Editing an antibody against a DUF317 protein

The target is a DUF317 domain-containing protein from Streptosporangiales, possibly a single domain of it: MASGFTGERRVHLEALAELLPAYGLVSRMVGAEDPVLWVWHPRTARQTIVFATPSNDGWQLLWSPGGQGAANDLERAAIALRRTLAVDEPDHSDNPDNSDHPDHPDHPGRSG

The starting antibody Fv, numbered sequentially along each chain: VH: EVQLQQFGAELVKPGASVKISCKASGYTFEGFQMDWVKQSHGKSLEWIGDIFPHRGYKVYNQKFKGKATLTVDKSSSTAYMELRSLTSEDTAIYYCARMAGGGADHWGQGTSVTVSS VL: DIVMTQSPSSLSVSAGEKVTMSCKSSQSLFLKSQGVNFLAWYQQKPGQPPKLLISGASNRASGVPDRFTGSGSGTDFTLTISSVQAEDLAVYYCQNIASDPLTFGAGTKLELK

Here is the predicted structure of the unmutated complex.
Amino acid sequence: MASGFTGERRVHLEALAELLPAYGLVSRMVGAEDPVLWVWHPRTARQTIVFATPSNDGWQLLWSPGGQGAANDLERAAIALRRTLAVDEPDHSDNPDNSDHPDHPDHPGRSG
Amino acid sequence: EVQLQQFGAELVKPGASVKISCKASGYTFEGFQMDWVKQSHGKSLEWIGDIFPHRGYKVYNQKFKGKATLTVDKSSSTAYMELRSLTSEDTAIYYCARMAGGGADHWGQGTSVTVSS
Amino acid sequence: DIVMTQSPSSLSVSAGEKVTMSCKSSQSLFLKSQGVNFLAWYQQKPGQPPKLLISGASNRASGVPDRFTGSGSGTDFTLTISSVQAEDLAVYYCQNIASDPLTFGAGTKLELK
């Protein structure tokens, strides 16, 4: 799973990184053998990690919360990242939400 | 509002291990990396590594691979660092710090680890 | 590893004076694709953890007084305190944020006399 995909994973993440400044986002490659892209919004201070993974439909870009984009459409991925990181939302940790997380039996997780 | 709680001191014997905790509050724990920093007596700061709580992704300074192990417990918003095979060279203050994109914007008070026979 | 070199190692100045300290990196911290210098400055007062002063080489962190100014680019960076106050007694550290490991300089100790 590692060396052959590492080079391709890096290429996709670097291509995203080159595009992100046009969307007001800053990023940095992290990790040498298992690279990820650290992305943050300098104004809101929100940040996430973008993970690149192969799939049946080509390479996908994944981030929290619930973000996904295709590596062959980096502009849509950048727009989605900006939406994720530009939002100045109230802190969800004030809500007692953990009784419903997916590790609990017979209780479906809640997406935010 | 943002707080990183560390306990103040650990006295341990050479060869032992110690596990240091850093409990976060006042922000979304999974939204920021947690960095660990060593400060030996009267010395500069050394970056040990960081952990991305969302997926548990870790990056270590090569100097600390095999010495430090970083973990998180997302349900309690707590980051941990375990130091193994302690020697006198490990005597230091160990900080946790919340890393934002531009730098570590909040720090714990530090845990003083003293390795003494 | 990027080596961060701070100078001088210590300074002794009177309150109200202007202070300038240097941080030099062994590699450029300016990432052209990002348009950002990945350099942070911290203040560590005696008995306290470090506190972020400056991010991106020149952006003051929230709550940091205007007397603190970060400048420079690439490999040469400067922290300036325009009129030193008694509460500024501290060690000042710079940190490479550009690439792992995220190395610190050895610090500049500011003493008031």

All structures here are computed rather than measured, as is every judgement of whether binding rises, falls or holds.

Q: What's the verdict on heavy-chain Phe32Asn/Gly101Lys with light-chain Ala98Leu? Phe32 rests against target Gln47, Gly101's backbone hydrogen-bonds to that same glutamine, and Ala98 grazes target Arg28.

A: Unfavourable, with much weaker predicted binding, so the starting design remains the parent. The variant has no reliable pose to inspect, but disturbing both sides of its hold on Gln47 may be costly.

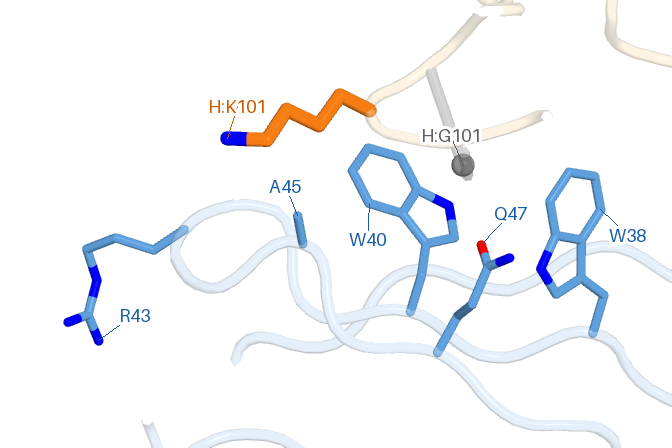
Heavy-chain Gly101Lys overlaid on the parent's pose near target Trp38, Trp40 and Gln47, with the old residue gray, the new orange and the target blue. Here and below, any dashes link polar atoms that lie close in one sampled model; the text goes by what most predictions agree on, which may be fewer bonds.

Q: Is heavy-chain Phe32Ala/Phe52Met with light-chain Ser99Asp likely to make the binder stickier? The phenylalanines lie against target Gln47 and Ile49 respectively, while Ser99 brushes target Arg28.

A: No, likely less sticky, and the edits are dropped. The binding geometry is uncertain, though losing both rings plausibly removes useful packing surface.

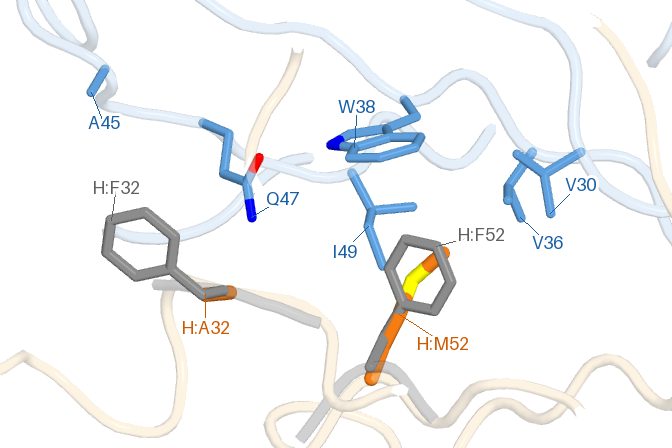
Heavy-chain Phe32Ala/Phe52Met overlaid on the parent's pose near target Gln47 and Ile49.

Q: If we introduce heavy-chain Gly26Asn/Tyr57Phe/Gly101Asn, should we expect improvement? Gly26 has no lasting target contact, and Gly101 bonds to target Gln47. Tyr57 hydrogen-bonds to the target backbone at Val30 and Asp34 and leans on Asp34 and Val36.

A: No, expect a decline, and the parent stays. No dependable pose emerges. The missing tyrosine hydroxyl and the added side chain at 101 are both suspects.

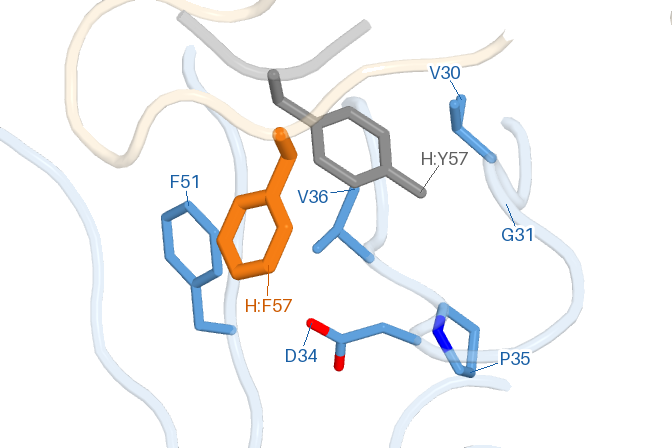
Heavy-chain Tyr57Phe beside target Val30, Asp34 and Val36.

Q: What's the verdict on heavy-chain Gly26Tyr/Thr28Asp/Gly102Ser? Neither Gly26 nor Thr28 steadily touches the target, and Gly102 only skims target Trp40.

A: Neutral. Predicted binding is about the same, so the parent is retained. Tyr26 and Asp28 find no stable partner and Ser102 still skims Trp40, suggesting that these edits are too peripheral to matter.

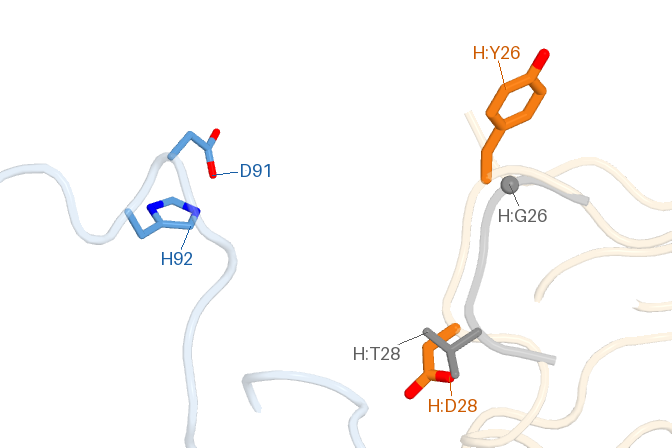
Heavy-chain Gly26Tyr/Thr28Asp with target Asp91 and His92.

Q: Is heavy-chain Tyr27Lys/Phe32His/Tyr57Glu likely to make the binder stickier? Tyr27 makes no regular target contact, Phe32 meets target Gln47, and Tyr57 sits by target Val30, Asp34 and Val36.

A: No, likely far less sticky, and nothing is kept. The variant cannot be placed with confidence. One possible problem is Glu57, which would put a negative charge beside Asp34 and on a largely greasy surface.

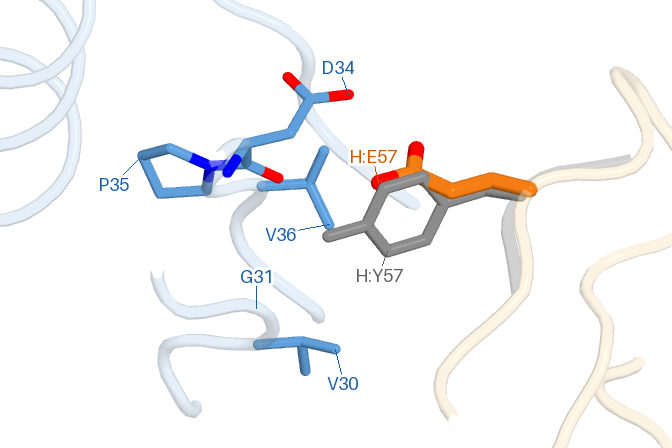
Heavy-chain Tyr57Glu overlaid on the parent's pose near target Val30, Asp34 and Val36.

Q: Should we expect improvement from heavy-chain Tyr27Gly/Gly101Arg with light-chain Phe38Asp? Tyr27 is outside the interface, Gly101 bonds to target Gln47, and Phe38 covers target Val26 and Arg28.

A: No, expect a steep decline, so the parent stands. Without a trustworthy pose the cause is a guess. Aspartate might pair with Arg28, but it cannot replace a ring's nonpolar contact with Val26, and arginine may crowd position 101.

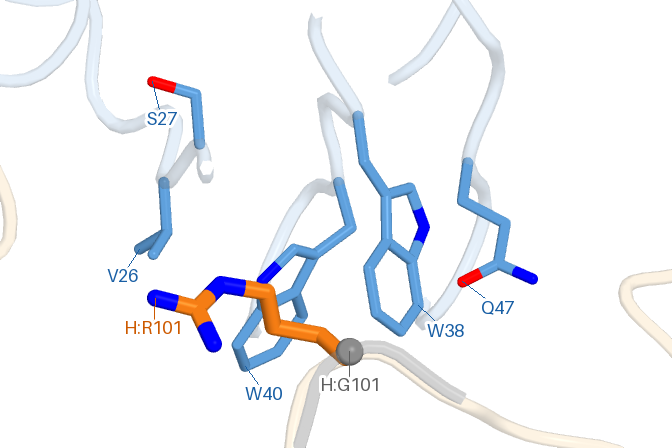
Heavy-chain Gly101Arg overlaid on the parent's pose near target Trp38, Trp40 and Gln47.

Q: What's the verdict on heavy-chain Phe52Ile/Tyr57His with light-chain Leu102Glu? Phe52 presses on target Ile49, Tyr57 on target Asp34 and Val36, and Leu102 just reaches target Arg28.

A: Unfavourable, with much weaker predicted binding, and the set is discarded. The pose is unresolved, but the smaller heavy-chain residues may cover the target's hydrophobic side chains less well.

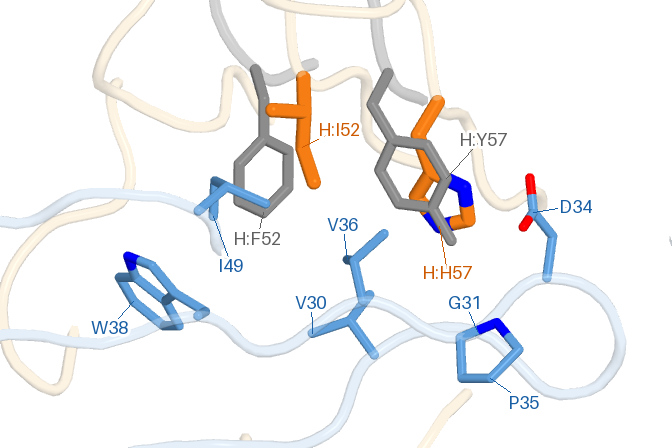
Heavy-chain Phe52Ile/Tyr57His beside target Val30, Val36 and Ile49.

Q: Is heavy-chain Phe32Tyr/Met99Gln/Gly101Leu likely to make the binder stickier? All three parent residues meet target Gln47, the last two through backbone hydrogen bonds, and Met99 also lies against target Trp38.

A: No, likely far less sticky, leaving the parent in place. No convincing pose is found. Polar glutamine may suit the tryptophan less well than methionine does, and Gly101 is again replaced.

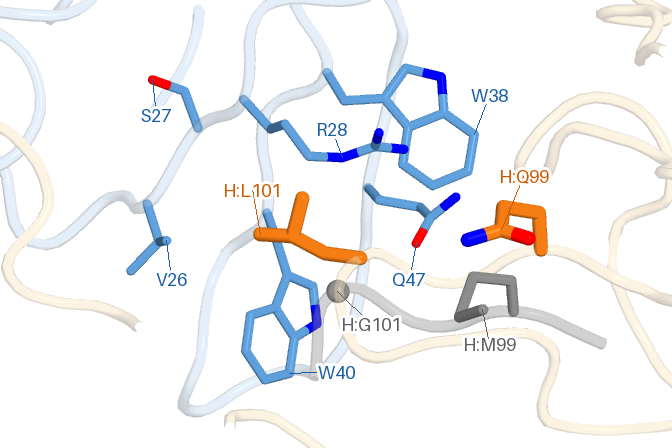
Heavy-chain Met99Gln/Gly101Leu beside target Trp38, Trp40 and Gln47.

Q: If we introduce heavy-chain Gln33Met/Gly102Ile with light-chain Ala98Tyr, should the binder improve? Gln33 hydrogen-bonds to target Trp38 and Gln47 and rests on the tryptophan. Gly102 grazes target Trp40, and Ala98 target Arg28.

A: No, expect a large decline, and the edits are set aside. With the pose uncertain, lost hydrogen bonds cannot be told apart from crowding by the larger residues.

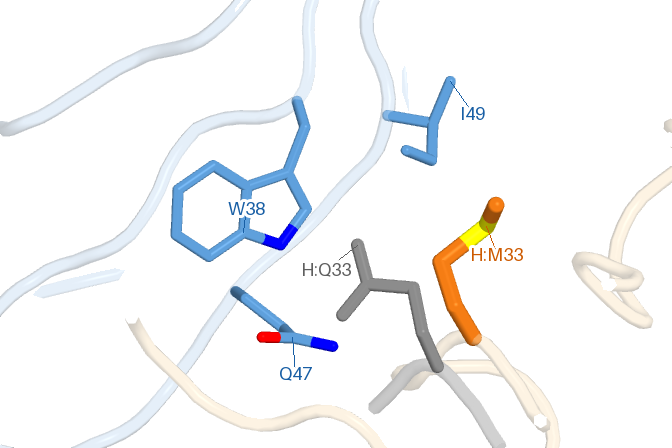
Heavy-chain Gln33Met beside target Trp38, Gln47 and Ile49.

Q: What's the verdict on heavy-chain Gly31His/Gln33Met/Arg55Ile? Gly31 brushes target Gln47, Gln33 bonds to target Trp38 and Gln47, and Arg55 hardly reaches target Leu62.

A: Favourable: predicted binding improves greatly, and this becomes the parent. Ile55 settles onto target Ile49 and Phe51. Met33 lies on Trp38 and bonds to Gln47 through its backbone, while His31 lightly touches Gln47 and target Glu89. Heavy-chain Phe52 and Tyr57 gain target Thr48 and Ile49 respectively, and light-chain Ser33 gains target Glu18, though light-chain Val36 loses target Val26.

Better cover of a hydrophobic patch is a plausible reason, although no edit is tested alone. Gln33Met also appears in the previous trial, so its companions evidently matter.

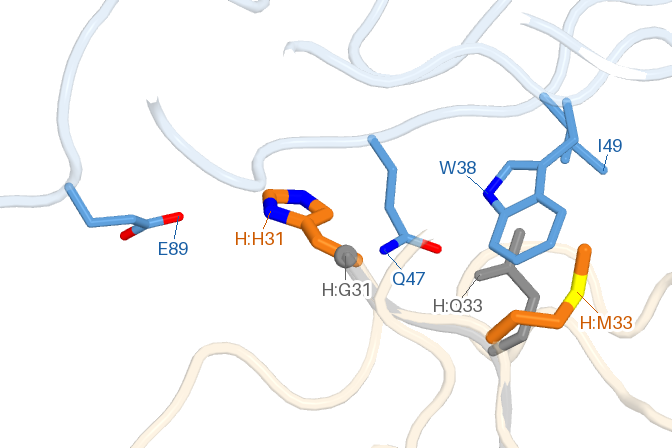
Heavy-chain Gly31His/Gln33Met beside target Trp38, Gln47 and Glu89.

Q: Is heavy-chain His54Ala/Tyr57Phe/Ala100Asn likely to make the binder stickier? His54 touches and hydrogen-bonds to target Ser64, and Ala100 skims target Trp40 and Gln47. Tyr57 bonds to the target backbone at Val30 and Asp34 and contacts Asp34, Val36 and Ile49.

A: Yes, likely stickier, and all three edits join the parent. Phe57 now rests on Val30 and Val36, and heavy-chain Phe52 reaches Gln47. Ala54 and Asn100 make only glancing contact.

The lost hydrogen bonds seem dispensable here, perhaps because exposed polar groups bond about as well to water. The earlier decline involving Tyr57Phe may therefore reflect its companions or the different parent.

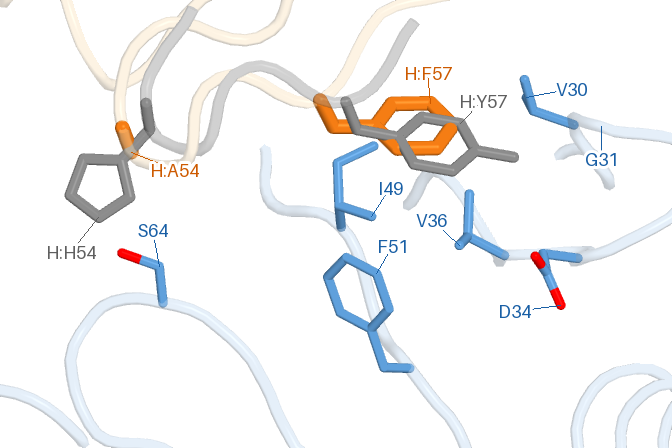
Heavy-chain His54Ala/Tyr57Phe beside target Val30, Val36 and Ser64.

Q: Should we expect improvement from heavy-chain Phe32Leu with light-chain Val36Leu/Ser99Glu? Phe32 now contacts target Ala45, Gln47 and Glu89, Val36 has no steady partner, and Ser99 brushes target Arg28.

A: Yes, improvement is expected, and this is the new parent. Leu32 keeps Ala45 and Gln47, Leu36 reaches target Val26, and Glu99 still only brushes Arg28. Heavy-chain His31 gains target Arg46, and Phe57 gains target Ile49.

Leucine's extra length probably closes the gap at light-chain 36. At heavy-chain 32 it stays nonpolar and fairly large, unlike the smaller or more polar replacements tried earlier. The credit cannot be divided among the edits.

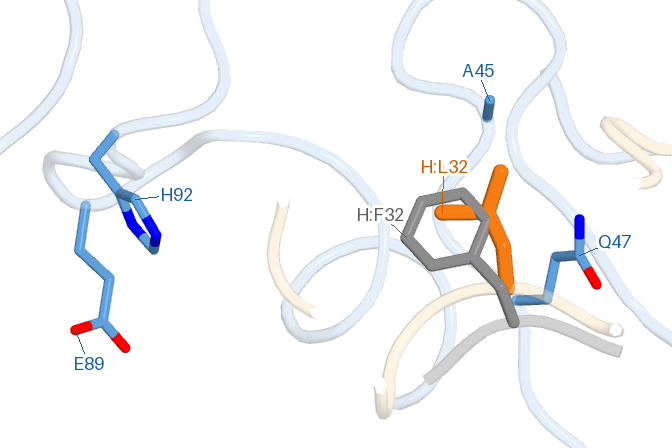
Heavy-chain Phe32Leu beside target Ala45, Gln47 and Glu89.

Q: What's the verdict on heavy-chain Thr28Ile/Gly102Tyr with light-chain Ala98Leu? Thr28 has no lasting target contact, Gly102 grazes target Trp40, and Ala98 grazes target Arg28.

A: Neutral. Predicted binding hardly moves, and the parent is kept. Ile28 meets target Asp88, Glu89 and Pro90. Tyr102 lies against target Val26, Trp40 and Pro42 and hydrogen-bonds to the tryptophan, while Leu98's backbone bonds to Arg28.

However, the pose shifts, and light-chain Gln34 trades its backbone bonds to target Ala17 and Ser27 for contact with Val26. The gains and losses may simply cancel.

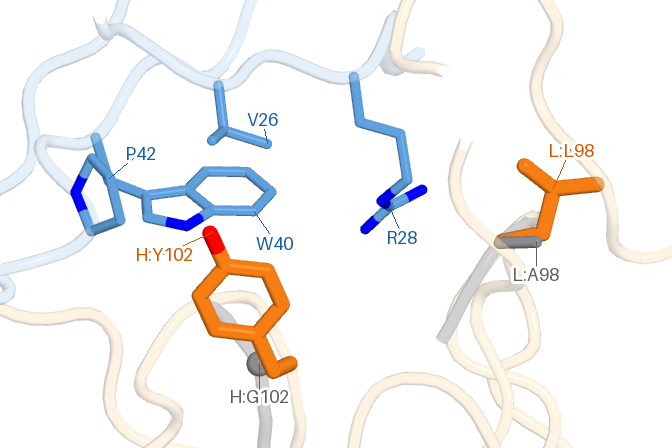
Heavy-chain Gly102Tyr and light-chain Ala98Leu beside target Val26, Arg28, Trp40 and Pro42.

Q: Is heavy-chain His31Trp/Gly101Trp with light-chain Gln34Leu likely to make the binder stickier? His31 leans on target Arg46 and pairs backbone to backbone with target Gln47. Gly101 now only skims target Trp38, Trp40 and Gln47, and Gln34 hydrogen-bonds to target Ala17 and Ser27.

A: No, likely far less sticky, so none is adopted. Trp31 keeps histidine's contacts and adds target Ser64 and Pro65, and Trp101 meets target Val26 and Trp40. But the pose moves, light-chain Phe38 loses Trp40, and Leu34 merely rests on target Pro21. Leucine cannot make glutamine's side-chain hydrogen bonds, and the added bulk may push the binder out of its fit.

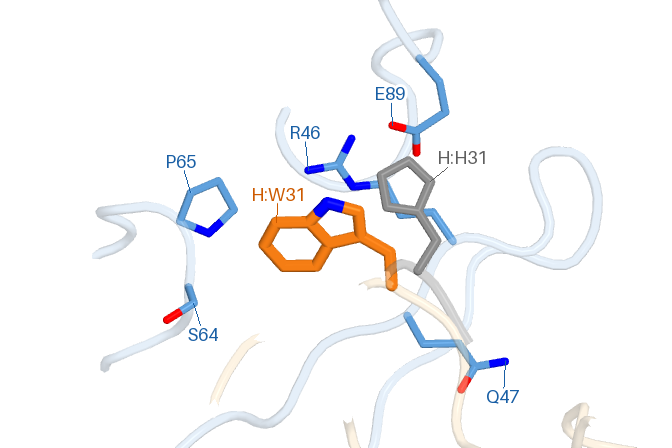
Heavy-chain His31Trp, with the old binder overlaid on the new pose, near target Arg46, Gln47, Ser64 and Pro65.

Q: If we introduce heavy-chain Ala54Gly with light-chain Glu99Val/Asp100Glu, should the binder improve? Ala54 brushes target Ser64, Glu99 brushes target Arg28, and Asp100 forms a salt bridge with that arginine.

A: No, expect no meaningful change, and the parent stays. Glu100 preserves the salt bridge, Val99 remains marginal and Gly54 loses steady contact, while light-chain Leu31 and Phe38 close onto Arg28. Keeping the charge pair probably matters more than the acid's length.

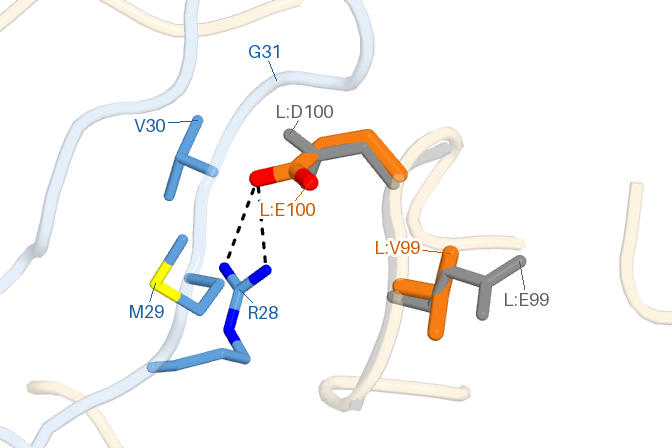
Light-chain Glu99Val/Asp100Glu beside target Arg28.

The best design carries heavy-chain Gly31His/Phe32Leu/Gln33Met/His54Ala/Arg55Ile/Tyr57Phe/Ala100Asn and light-chain Val36Leu/Ser99Glu. It has a confidently modelled interface and is predicted to bind far better than the start: VH: EVQLQQFGAELVKPGASVKISCKASGYTFEHLMMDWVKQSHGKSLEWIGDIFPAIGFKVYNQKFKGKATLTVDKSSSTAYMELRSLTSEDTAIYYCARMNGGGADHWGQGTSVTVSS VL: DIVMTQSPSSLSVSAGEKVTMSCKSSQSLFLKSQGLNFLAWYQQKPGQPPKLLISGASNRASGVPDRFTGSGSGTDFTLTISSVQAEDLAVYYCQNIAEDPLTFGAGTKLELK

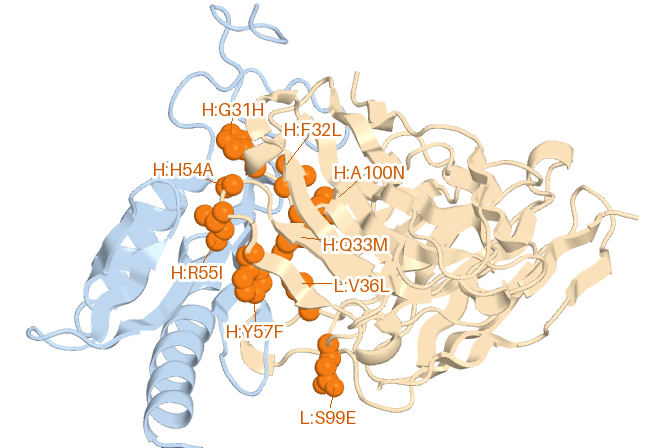
The final complex, with the target pale blue, the binder pale orange and side chains that differ from the start as orange spheres.

The predictions favour nonpolar cover for this target's strands. Heavy-chain Phe52, Ile55, Phe57 and Val59 together cover target Val30, Val36, Ile49 and Phe51, while heavy-chain Met33 and Met99 lie on target Trp38. Heavy-chain Leu32 fits against target Ala45 and Gln47, and light-chain Leu36 and Phe38 cover target Val26.

They also favour a few well-placed polar anchors: backbone bonds from heavy-chain 31, 33 and 99 to target Gln47, light-chain Gln34 against target Ala17 and Ser27, and an acid at light-chain 100 for target Arg28, which the backbone of light-chain Ile97 also binds.

They argue against putting charges in place of the aromatic contacts, and against bulk that shifts the pose. Heavy-chain 101 is safest as glycine, since every variant replacing it is predicted to bind more weakly, though always alongside other edits.